Remodelling a minibinder against a CYTH domain-containing protein

A proline in a loop just beyond a beta strand is the landmark of this site on a CYTH domain-containing protein from Planctomycetota. The nearby strands mix acidic side chains with hydrophobic ones, and a 65-residue minibinder lays its second helix across them. Every structure described here, like every gain, loss or tie, is a computational estimate rather than a measurement.

Target sequence: MLEIELKLKVDFFEPIVKKLKQLGAKFDGDFIQIDAYYDDTDDSLINSDRCLRIRKHKNHLGEAIELTYKGARENHRFKTRREIGLKVEKAEELAHLFGELGYKEKLAFEKKRSLWEFNNCIVSLDELPLLGKFVEIEGPEDSIIEEVQKLLGLDNISHTPHSYAHLMEEAIVKAGIKSRKISFDMK

Starting binder: MSDKERRALLVAIYKYIIGILDLAMAKVDELIAKADGEGKKKLKEIKLELWSQKKNYKKKVRENL

The predicted pose of the binder on its target:
Amino acid sequence: MLEIELKLKVDFFEPIVKKLKQLGAKFDGDFIQIDAYYDDTDDSLINSDRCLRIRKHKNHLGEAIELTYKGARENHRFKTRREIGLKVEKAEELAHLFGELGYKEKLAFEKKRSLWEFNNCIVSLDELPLLGKFVEIEGPEDSIIEEVQKLLGLDNISHTPHSYAHLMEEAIVKAGIKSRKISFDMK
Amino acid sequence: MSDKERRALLVAIYKYIIGILDLAMAKVDELIAKADGEGKKKLKEIKLELWSQKKNYKKKVRENL
């Protein structure tokens, strides 16, 4: 499965939300996502540019759990990878199964996400502990994504090509943080 | 069949459909690369329709998680 998206580091959401509303964008909801990334003792997945993730989606109605595998990148433009995803009933049992297979949780972090639809794109407003605020724009082609970027007043911001997991690893190391579980309430 | 089981089945079906749409869009991209003029314009319109459907199914997945 191939996804085309643009990731932009931003300082404030309020001006962007105002523009989304002025432009008639459709709000699709707020979510908390808790991601846990798994790998074997030799880091075989990350060393071959793959990932294995258990994601919890939380909103005011409850939570849902998804297992995702992402294969290595297949080109150098916008991020493209094979993805396999499964809905899962019990995250703890899945994590135990991974332990029996020699996989361990290597990194976990939470993210707050607001979803919007605009101009045939999906616009995500993401906030992560340590990393701050980001806007992601997913769409059918580069020109449409770039048009949305411009309409939101974000065309002077360069694309961040790295995944949140990569950025979080970098931030943990730079800050000298020993915990591999990063939340907004972390002390 | 419980509501939880039904939603899980729907999510599996919608993800399968998304996969088919991705394959179709990949094929359309190959054709766009070889096309010109009106043919290329028509192919781009077809891709936008496929992506719009993918976006709708992604929303259906979220609604049934």

At the outset, the binder's Leu48 and Trp51 rest on that proline, target Pro140. Further along the helix, Lys55, Lys58, Lys59 and Arg62 pair with target carboxylates, and the terminal Leu65 lies against target His57 and Ala64. Each variant is made from the incumbent, the best design so far, and compared with it.

1. The first variant changes lysine 15 to asparagine and lysine 59 to arginine. Lys15, in the first helix, pairs with target Glu66, while Lys59 pairs with target Asp28 close to the like-charged Lys26. The variant is predicted to bind better and becomes the incumbent. The pose shifts: Asn15 grazes target Lys87, and binder Arg7 leaves that residue's vicinity. Arg59 lies against target Lys26 and Asp28 and, along with binder Arg62, forms a salt bridge to Glu117. Better charge pairing is a plausible reason, though neither swap can be credited alone.

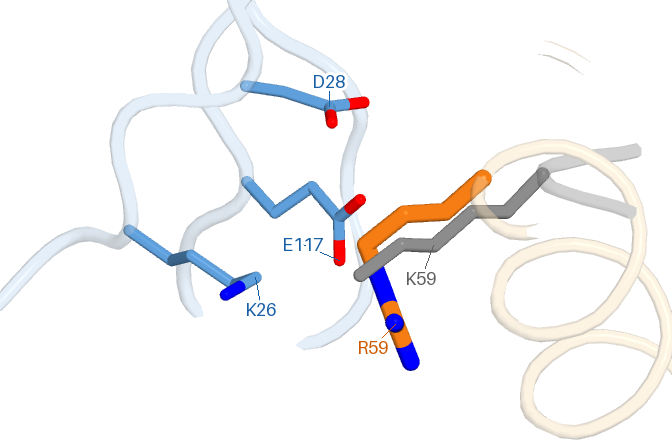
Lysine 59 to arginine, with the old side chain in gray, the new one in orange, and target Lys26, Asp28 and Glu117 in blue. Here and below, any dashes link polar atoms that lie close in one sampled model; only those that persist from model to model count as bonds in the text.

2. Next come leucine 48 to valine and arginine 62 to histidine. Leu48 covers target Pro140 and Ile144 and makes a backbone hydrogen bond to Asn120. Arg62 bridges target Asp28 and Glu117 while leaning on Phe31 and Leu115. Computed binding goes down sharply, and no reliable pose emerges. Valine is shorter and less suited to a helix, and histidine lacks arginine's reach and dependable charge, so either could be responsible.

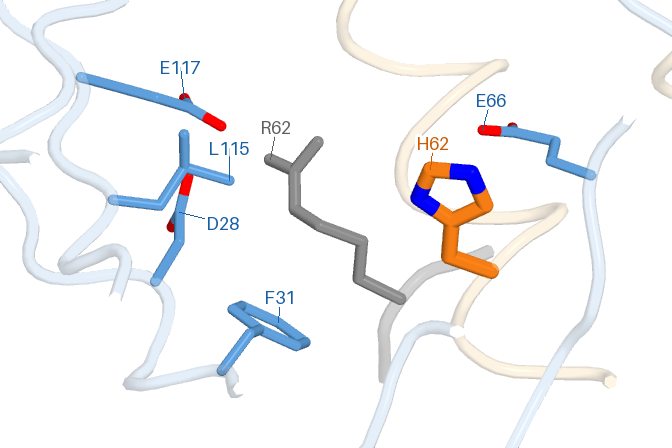
Arginine 62 to histidine, with target Asp28, Phe31, Leu115 and Glu117.

3. Valine 61 to tryptophan is paired with arginine 62 to isoleucine. Val61 has no consistent partner, whereas Arg62 engages both acidic and hydrophobic target residues. By the score, the result is far inferior, and the binder cannot be placed with confidence. Isoleucine cannot replace the salt bridges, which may be the trouble, but the bulky new tryptophan could also interfere.

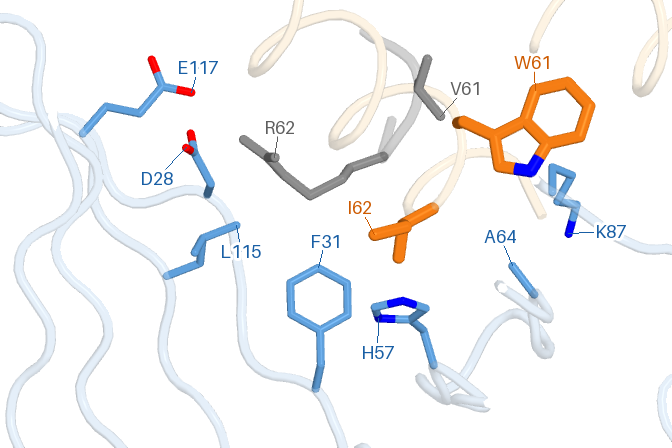
Arginine 62 to isoleucine and valine 61 to tryptophan, near target Asp28, Phe31, His57 and Glu117.

4. This variant takes leucine 48 to tyrosine and tryptophan 51 to methionine. Both original residues touch target Pro140, and Trp51 also spreads over Asn120, Glu138 and Gly139 and hydrogen-bonds to the Asn120 backbone. It is predicted to bind much worse, with no trustworthy arrangement to inspect. Reshaping both side chains at once probably spoils the fit around the proline loop.

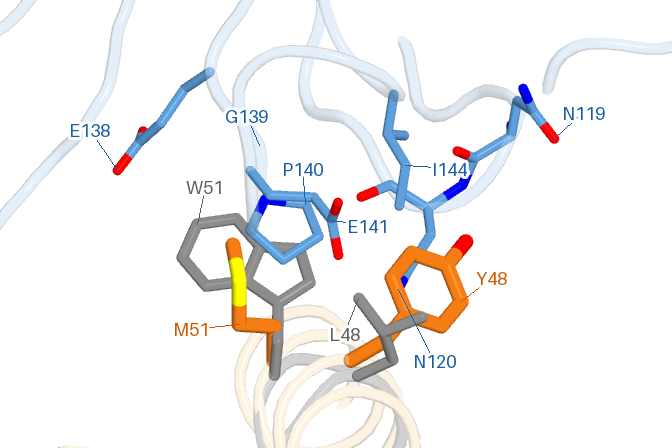
Leucine 48 to tyrosine and tryptophan 51 to methionine, overlaid on the earlier pose beside target Asn120, Pro140 and Ile144.

5. Tryptophan 51 to tyrosine comes alone, replacing the indole that lies between target Asn120 and the proline loop. Computed binding drops steeply, and the pose becomes uncertain. This time the loss belongs to one position, and another aromatic ring is evidently not enough. The likely requirement is the indole's broad face, perhaps together with the placement of its hydrogen-bond donor.

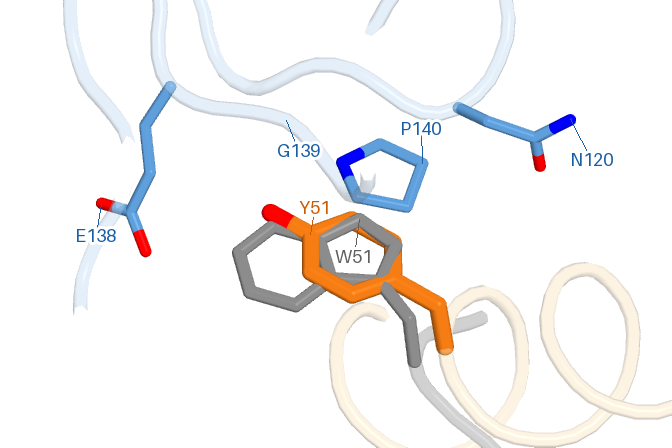
Tryptophan 51 to tyrosine, with target Asn120, Glu138, Gly139 and Pro140.

6. The swap of asparagine 56 to aspartate alters a second-helix residue with no steady hold on the target. Predicted binding is essentially unchanged, so the incumbent stays. Asp56 sits near the like charge of target Glu117, and elsewhere binder Met25 meets target Met1. These effects may be small, or they may cancel.

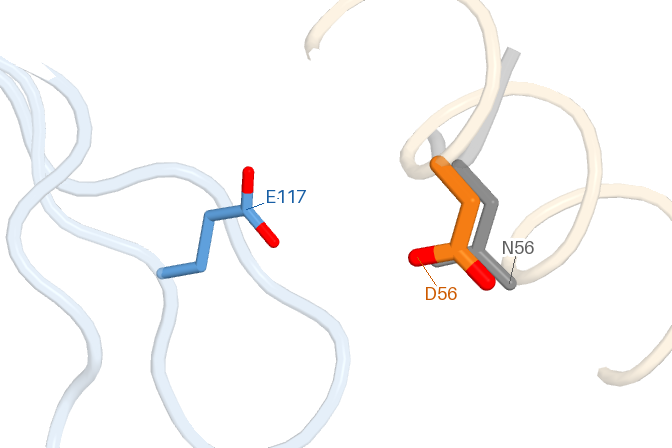
Asparagine 56 to aspartate, beside target Glu117.

7. Tryptophan 51 to lysine arrives with glutamate 63 to tyrosine. Trp51 covers the proline loop, and Glu63 lies near another acid, target Asp28. The pair proves far inferior by the score and yields no convincing pose. Removing a possible repulsion does not rescue it. Since tyrosine could not stand in for Trp51, losing the indole is the likelier cause.

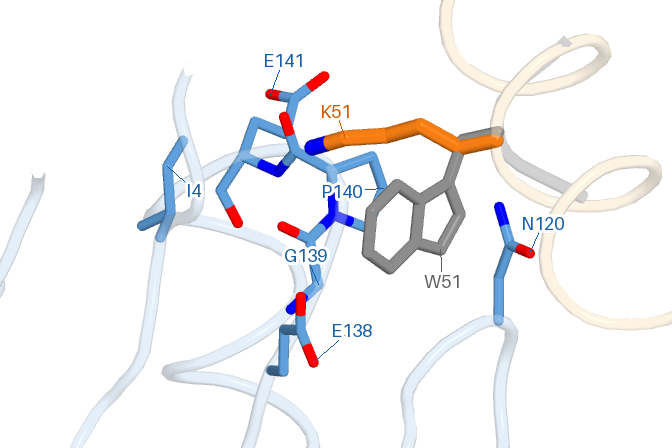
Tryptophan 51 to lysine, superposed on the earlier pose with target Asn120, Glu138, Pro140 and Glu141.

8. Here the swaps are leucine 48 to phenylalanine and arginine 59 back to lysine. Leu48 sits on target Pro140 and Ile144, and Arg59 reaches target Glu117. Much worse binding is predicted, and the placement is unreliable. Lys59 was compatible with a docked starting design, so suspicion falls on the rigid ring at position 48, although the two effects are not separated.

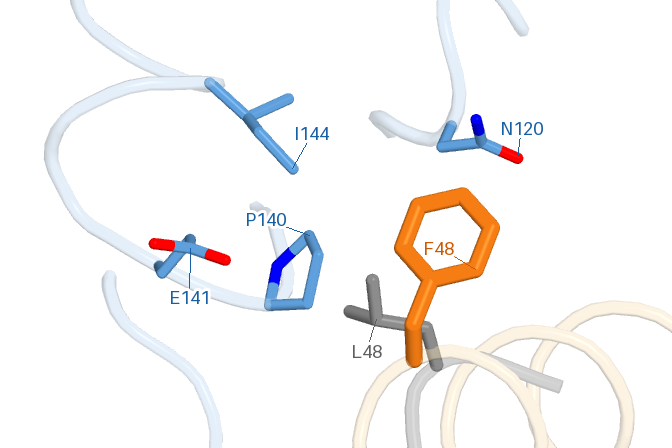
Leucine 48 to phenylalanine, with target Asn120, Pro140, Glu141 and Ile144.

9. Lysine 54 to tryptophan changes a second-helix position that makes no lasting contact with the target. Computed binding goes up, and the swap is carried forward. Trp54 settles against target Met1. In the binder's first helix, Met25 takes over from Asp22 in touching Met1, and Asp29 contacts target Leu2 and hydrogen-bonds to its backbone. The indole seems to extend the interface over the target's amino terminus, with both helices taking part.

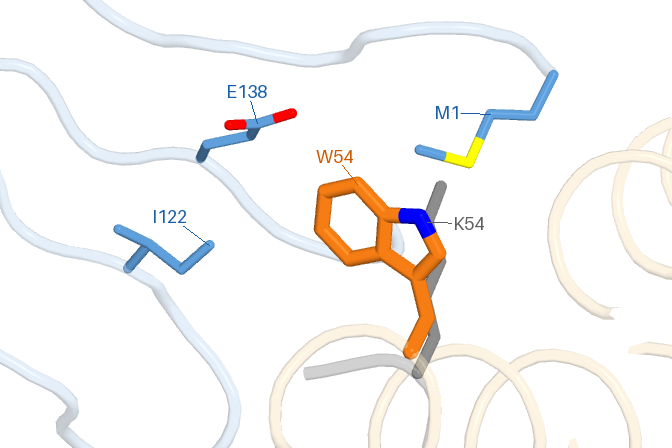
Lysine 54 to tryptophan, with target Met1, Ile122 and Glu138.

10. Leucine 48 to arginine is combined with lysine 55 to valine. Leu48 still touches target Pro140 and Ile144, while Lys55 runs along target Asn120 and Ile122 and pairs with Glu117. The score puts this variant about level with the incumbent, which is retained. Arg48 keeps the packing and adds a salt bridge to target Glu141 and a backbone hydrogen bond to Asn120. Val55 touches Glu117 and Ile122 but has no charge to offer. A gain at one position may offset a loss at the other.

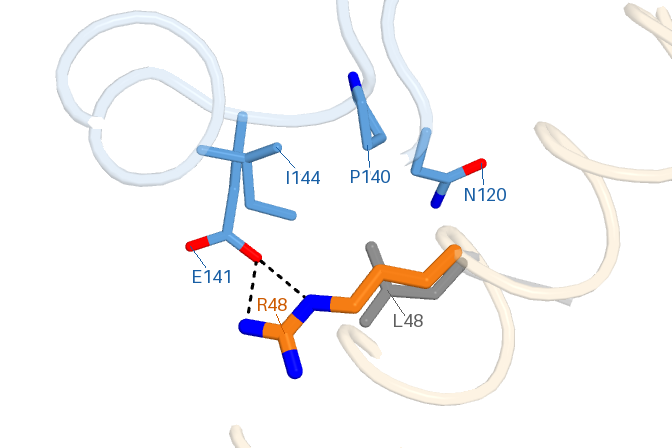
Leucine 48 to arginine, with target Asn120, Pro140, Glu141 and Ile144.

11. Lysine 55 to methionine replaces that same partner of target Glu117, Asn120 and Ile122, this time alone. Computed binding holds steady, and the swap is not kept. Met55 lies against all of those residues and target Cys121, and binder Leu48, Trp51 and Trp54 pick up extra contacts. The salt bridge therefore looks dispensable when more packing takes its place.

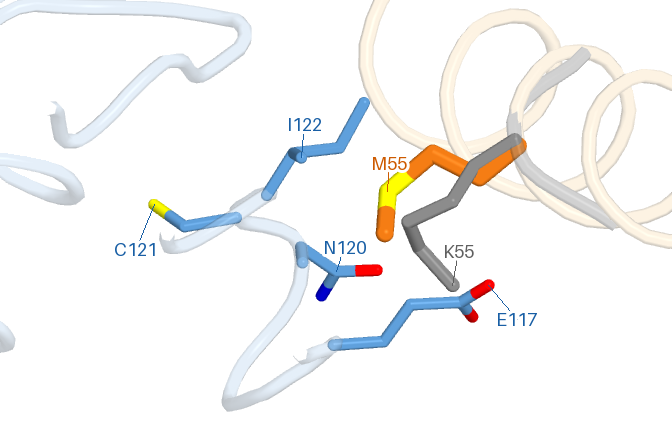
Lysine 55 to methionine, with target Glu117, Asn120, Cys121 and Ile122.

12. Serine 52 to asparagine accompanies tryptophan 54 back to lysine. Ser52 only brushes target Asn120, and Trp54 rests on target Met1. The variant is predicted to bind far worse and has no dependable pose. Losing the tryptophan presumably costs something, but the earlier incumbent with Lys54 did dock and differs from this variant only at position 52. That suggests asparagine is poorly tolerated there.

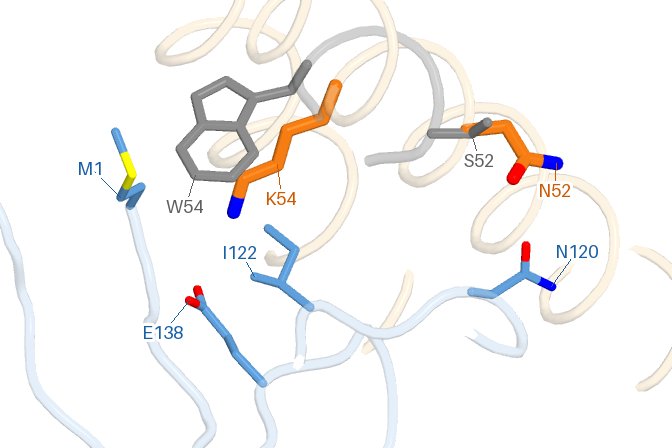
Tryptophan 54 to lysine and serine 52 to asparagine, with target Met1, Asn120, Ile122 and Glu138.

13. Leucine 48 to lysine and leucine 65 to phenylalanine alter opposite ends of the interface. Leu48 contacts target Pro140 and Ile144, and Leu65 now contacts target Phe31 and Gly62. This combination is superior by the score and becomes the incumbent. Lys48 preserves the packing, makes a backbone hydrogen bond to target Asn120 and pairs with Glu141, which binder Lys44 now also reaches. Phe65 nestles among target Phe31, His57, Asn59 and the stretch from Leu61 to Ala64. Both added charge pairing and a better-filled hollow could contribute, in unknown shares.

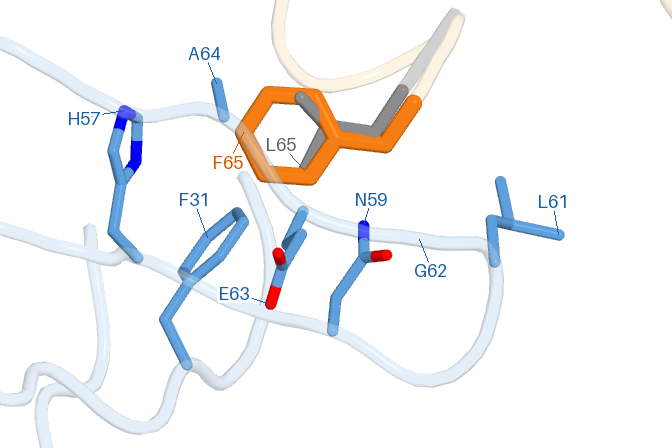
Leucine 65 to phenylalanine, with target Phe31, His57, Asn59 and Leu61 through Ala64.

14. Tryptophan 54 to lysine returns, now with glutamate 63 to glutamine. Trp54 lies on target Met1, while Glu63 skims target Lys26 and Leu61. Computed binding goes down. Lys54 scarcely reaches Met1, and Gln63 stays at the margin near Leu61. Lost packing on the methionine is the natural reading, in agreement with variant 9.

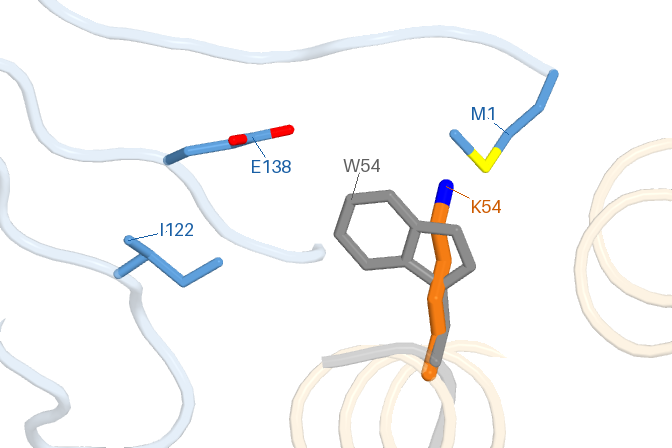
Tryptophan 54 to lysine, with target Met1, Ile122 and Glu138.

15. Aspartate 29 to isoleucine is joined by serine 52 to glutamine. Asp29 hydrogen-bonds to the backbone of target Leu2, and Ser52 lightly touches target Asn120. The predicted binding is much worse. Each new residue makes only glancing contact with the same partner. The binder also loses the Lys44 salt bridge and the Lys48 backbone hydrogen bond, though its Lys47 gains a bond to the backbone of target Pro140. Isoleucine's side chain cannot accept a hydrogen bond, and a larger residue at 52 may disturb the seating of the helix, so either swap could matter.

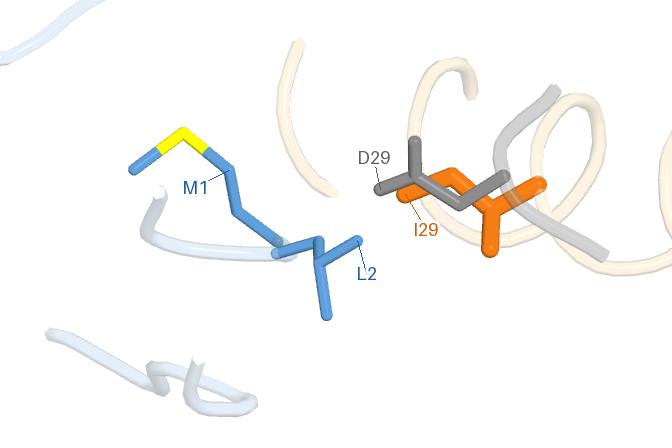
Aspartate 29 to isoleucine, with target Met1 and Leu2.

16. Serine 52 to proline is a lone swap at that light contact with target Asn120. It is far inferior by the score, leaving the binder without a credible placement. So slight a contact hardly explains the loss. More likely proline, which lacks a backbone amide hydrogen, distorts the helix right beside binder Trp51.

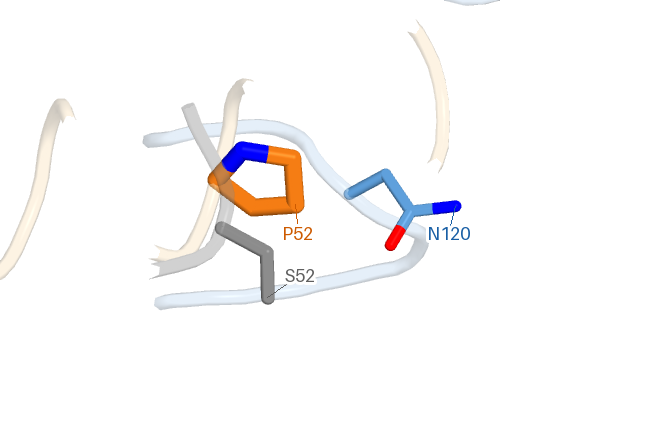
Serine 52 to proline, beside target Asn120.

17. Lysine 48 goes back to leucine, and phenylalanine 65 to glutamine. Lys48 links to target Glu141 and Asn120, and Phe65 fills the space by target Phe31 and His57. Computed binding falls a long way. Leu48 retains only the packing on Pro140 and Ile144, and Gln65 makes faint contacts around target Leu61. Binder Lys44 also lets go of Glu141, and Trp51 of target Ile122. Both ends of the interface appear to loosen, so the blame cannot be divided.

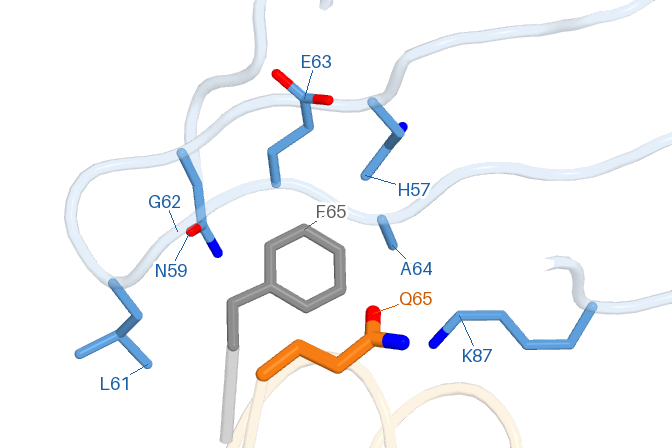
Phenylalanine 65 to glutamine, with target His57, Asn59, Leu61 through Ala64, and Lys87.

The best design overall is variant 13, which carries Asn15, Lys48, Trp54, Arg59 and Phe65 and is predicted to bind far better than the starting binder, with a confidently modelled interface.

Final binder: MSDKERRALLVAIYNYIIGILDLAMAKVDELIAKADGEGKKKLKEIKKELWSQWKNYKRKVRENF

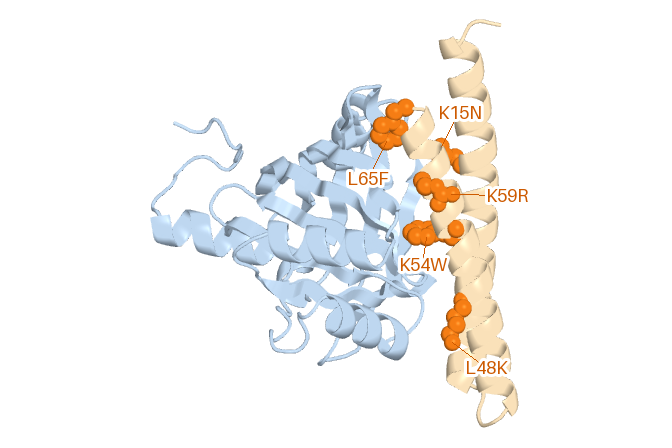
The final complex, with the target in pale blue, the binder in pale orange and the side chains that differ from the start as orange spheres.

For this target, the predictions favor a helix that combines aromatic anchors with long, positively charged side chains. Tryptophan at 51 covers target Asn120 and the Pro140 loop, and tryptophan at 54 covers target Met1; single swaps support both. Paired swaps support phenylalanine at 65 beside target Phe31 and His57, lysine at 48 lying across Pro140 toward Glu141, and arginines at 59 and 62 facing target Glu117 and Asp28. On similarly indirect evidence, position 29 should keep a hydrogen-bond acceptor for the backbone of target Leu2. There is more freedom at 55, where lysine and methionine fare alike, and at 56. The predictions argue against replacing either tryptophan or putting proline at 52 and, less directly, against enlarging Ser52, placing an aromatic or beta-branched residue at 48, shortening Arg62, or making position 65 polar.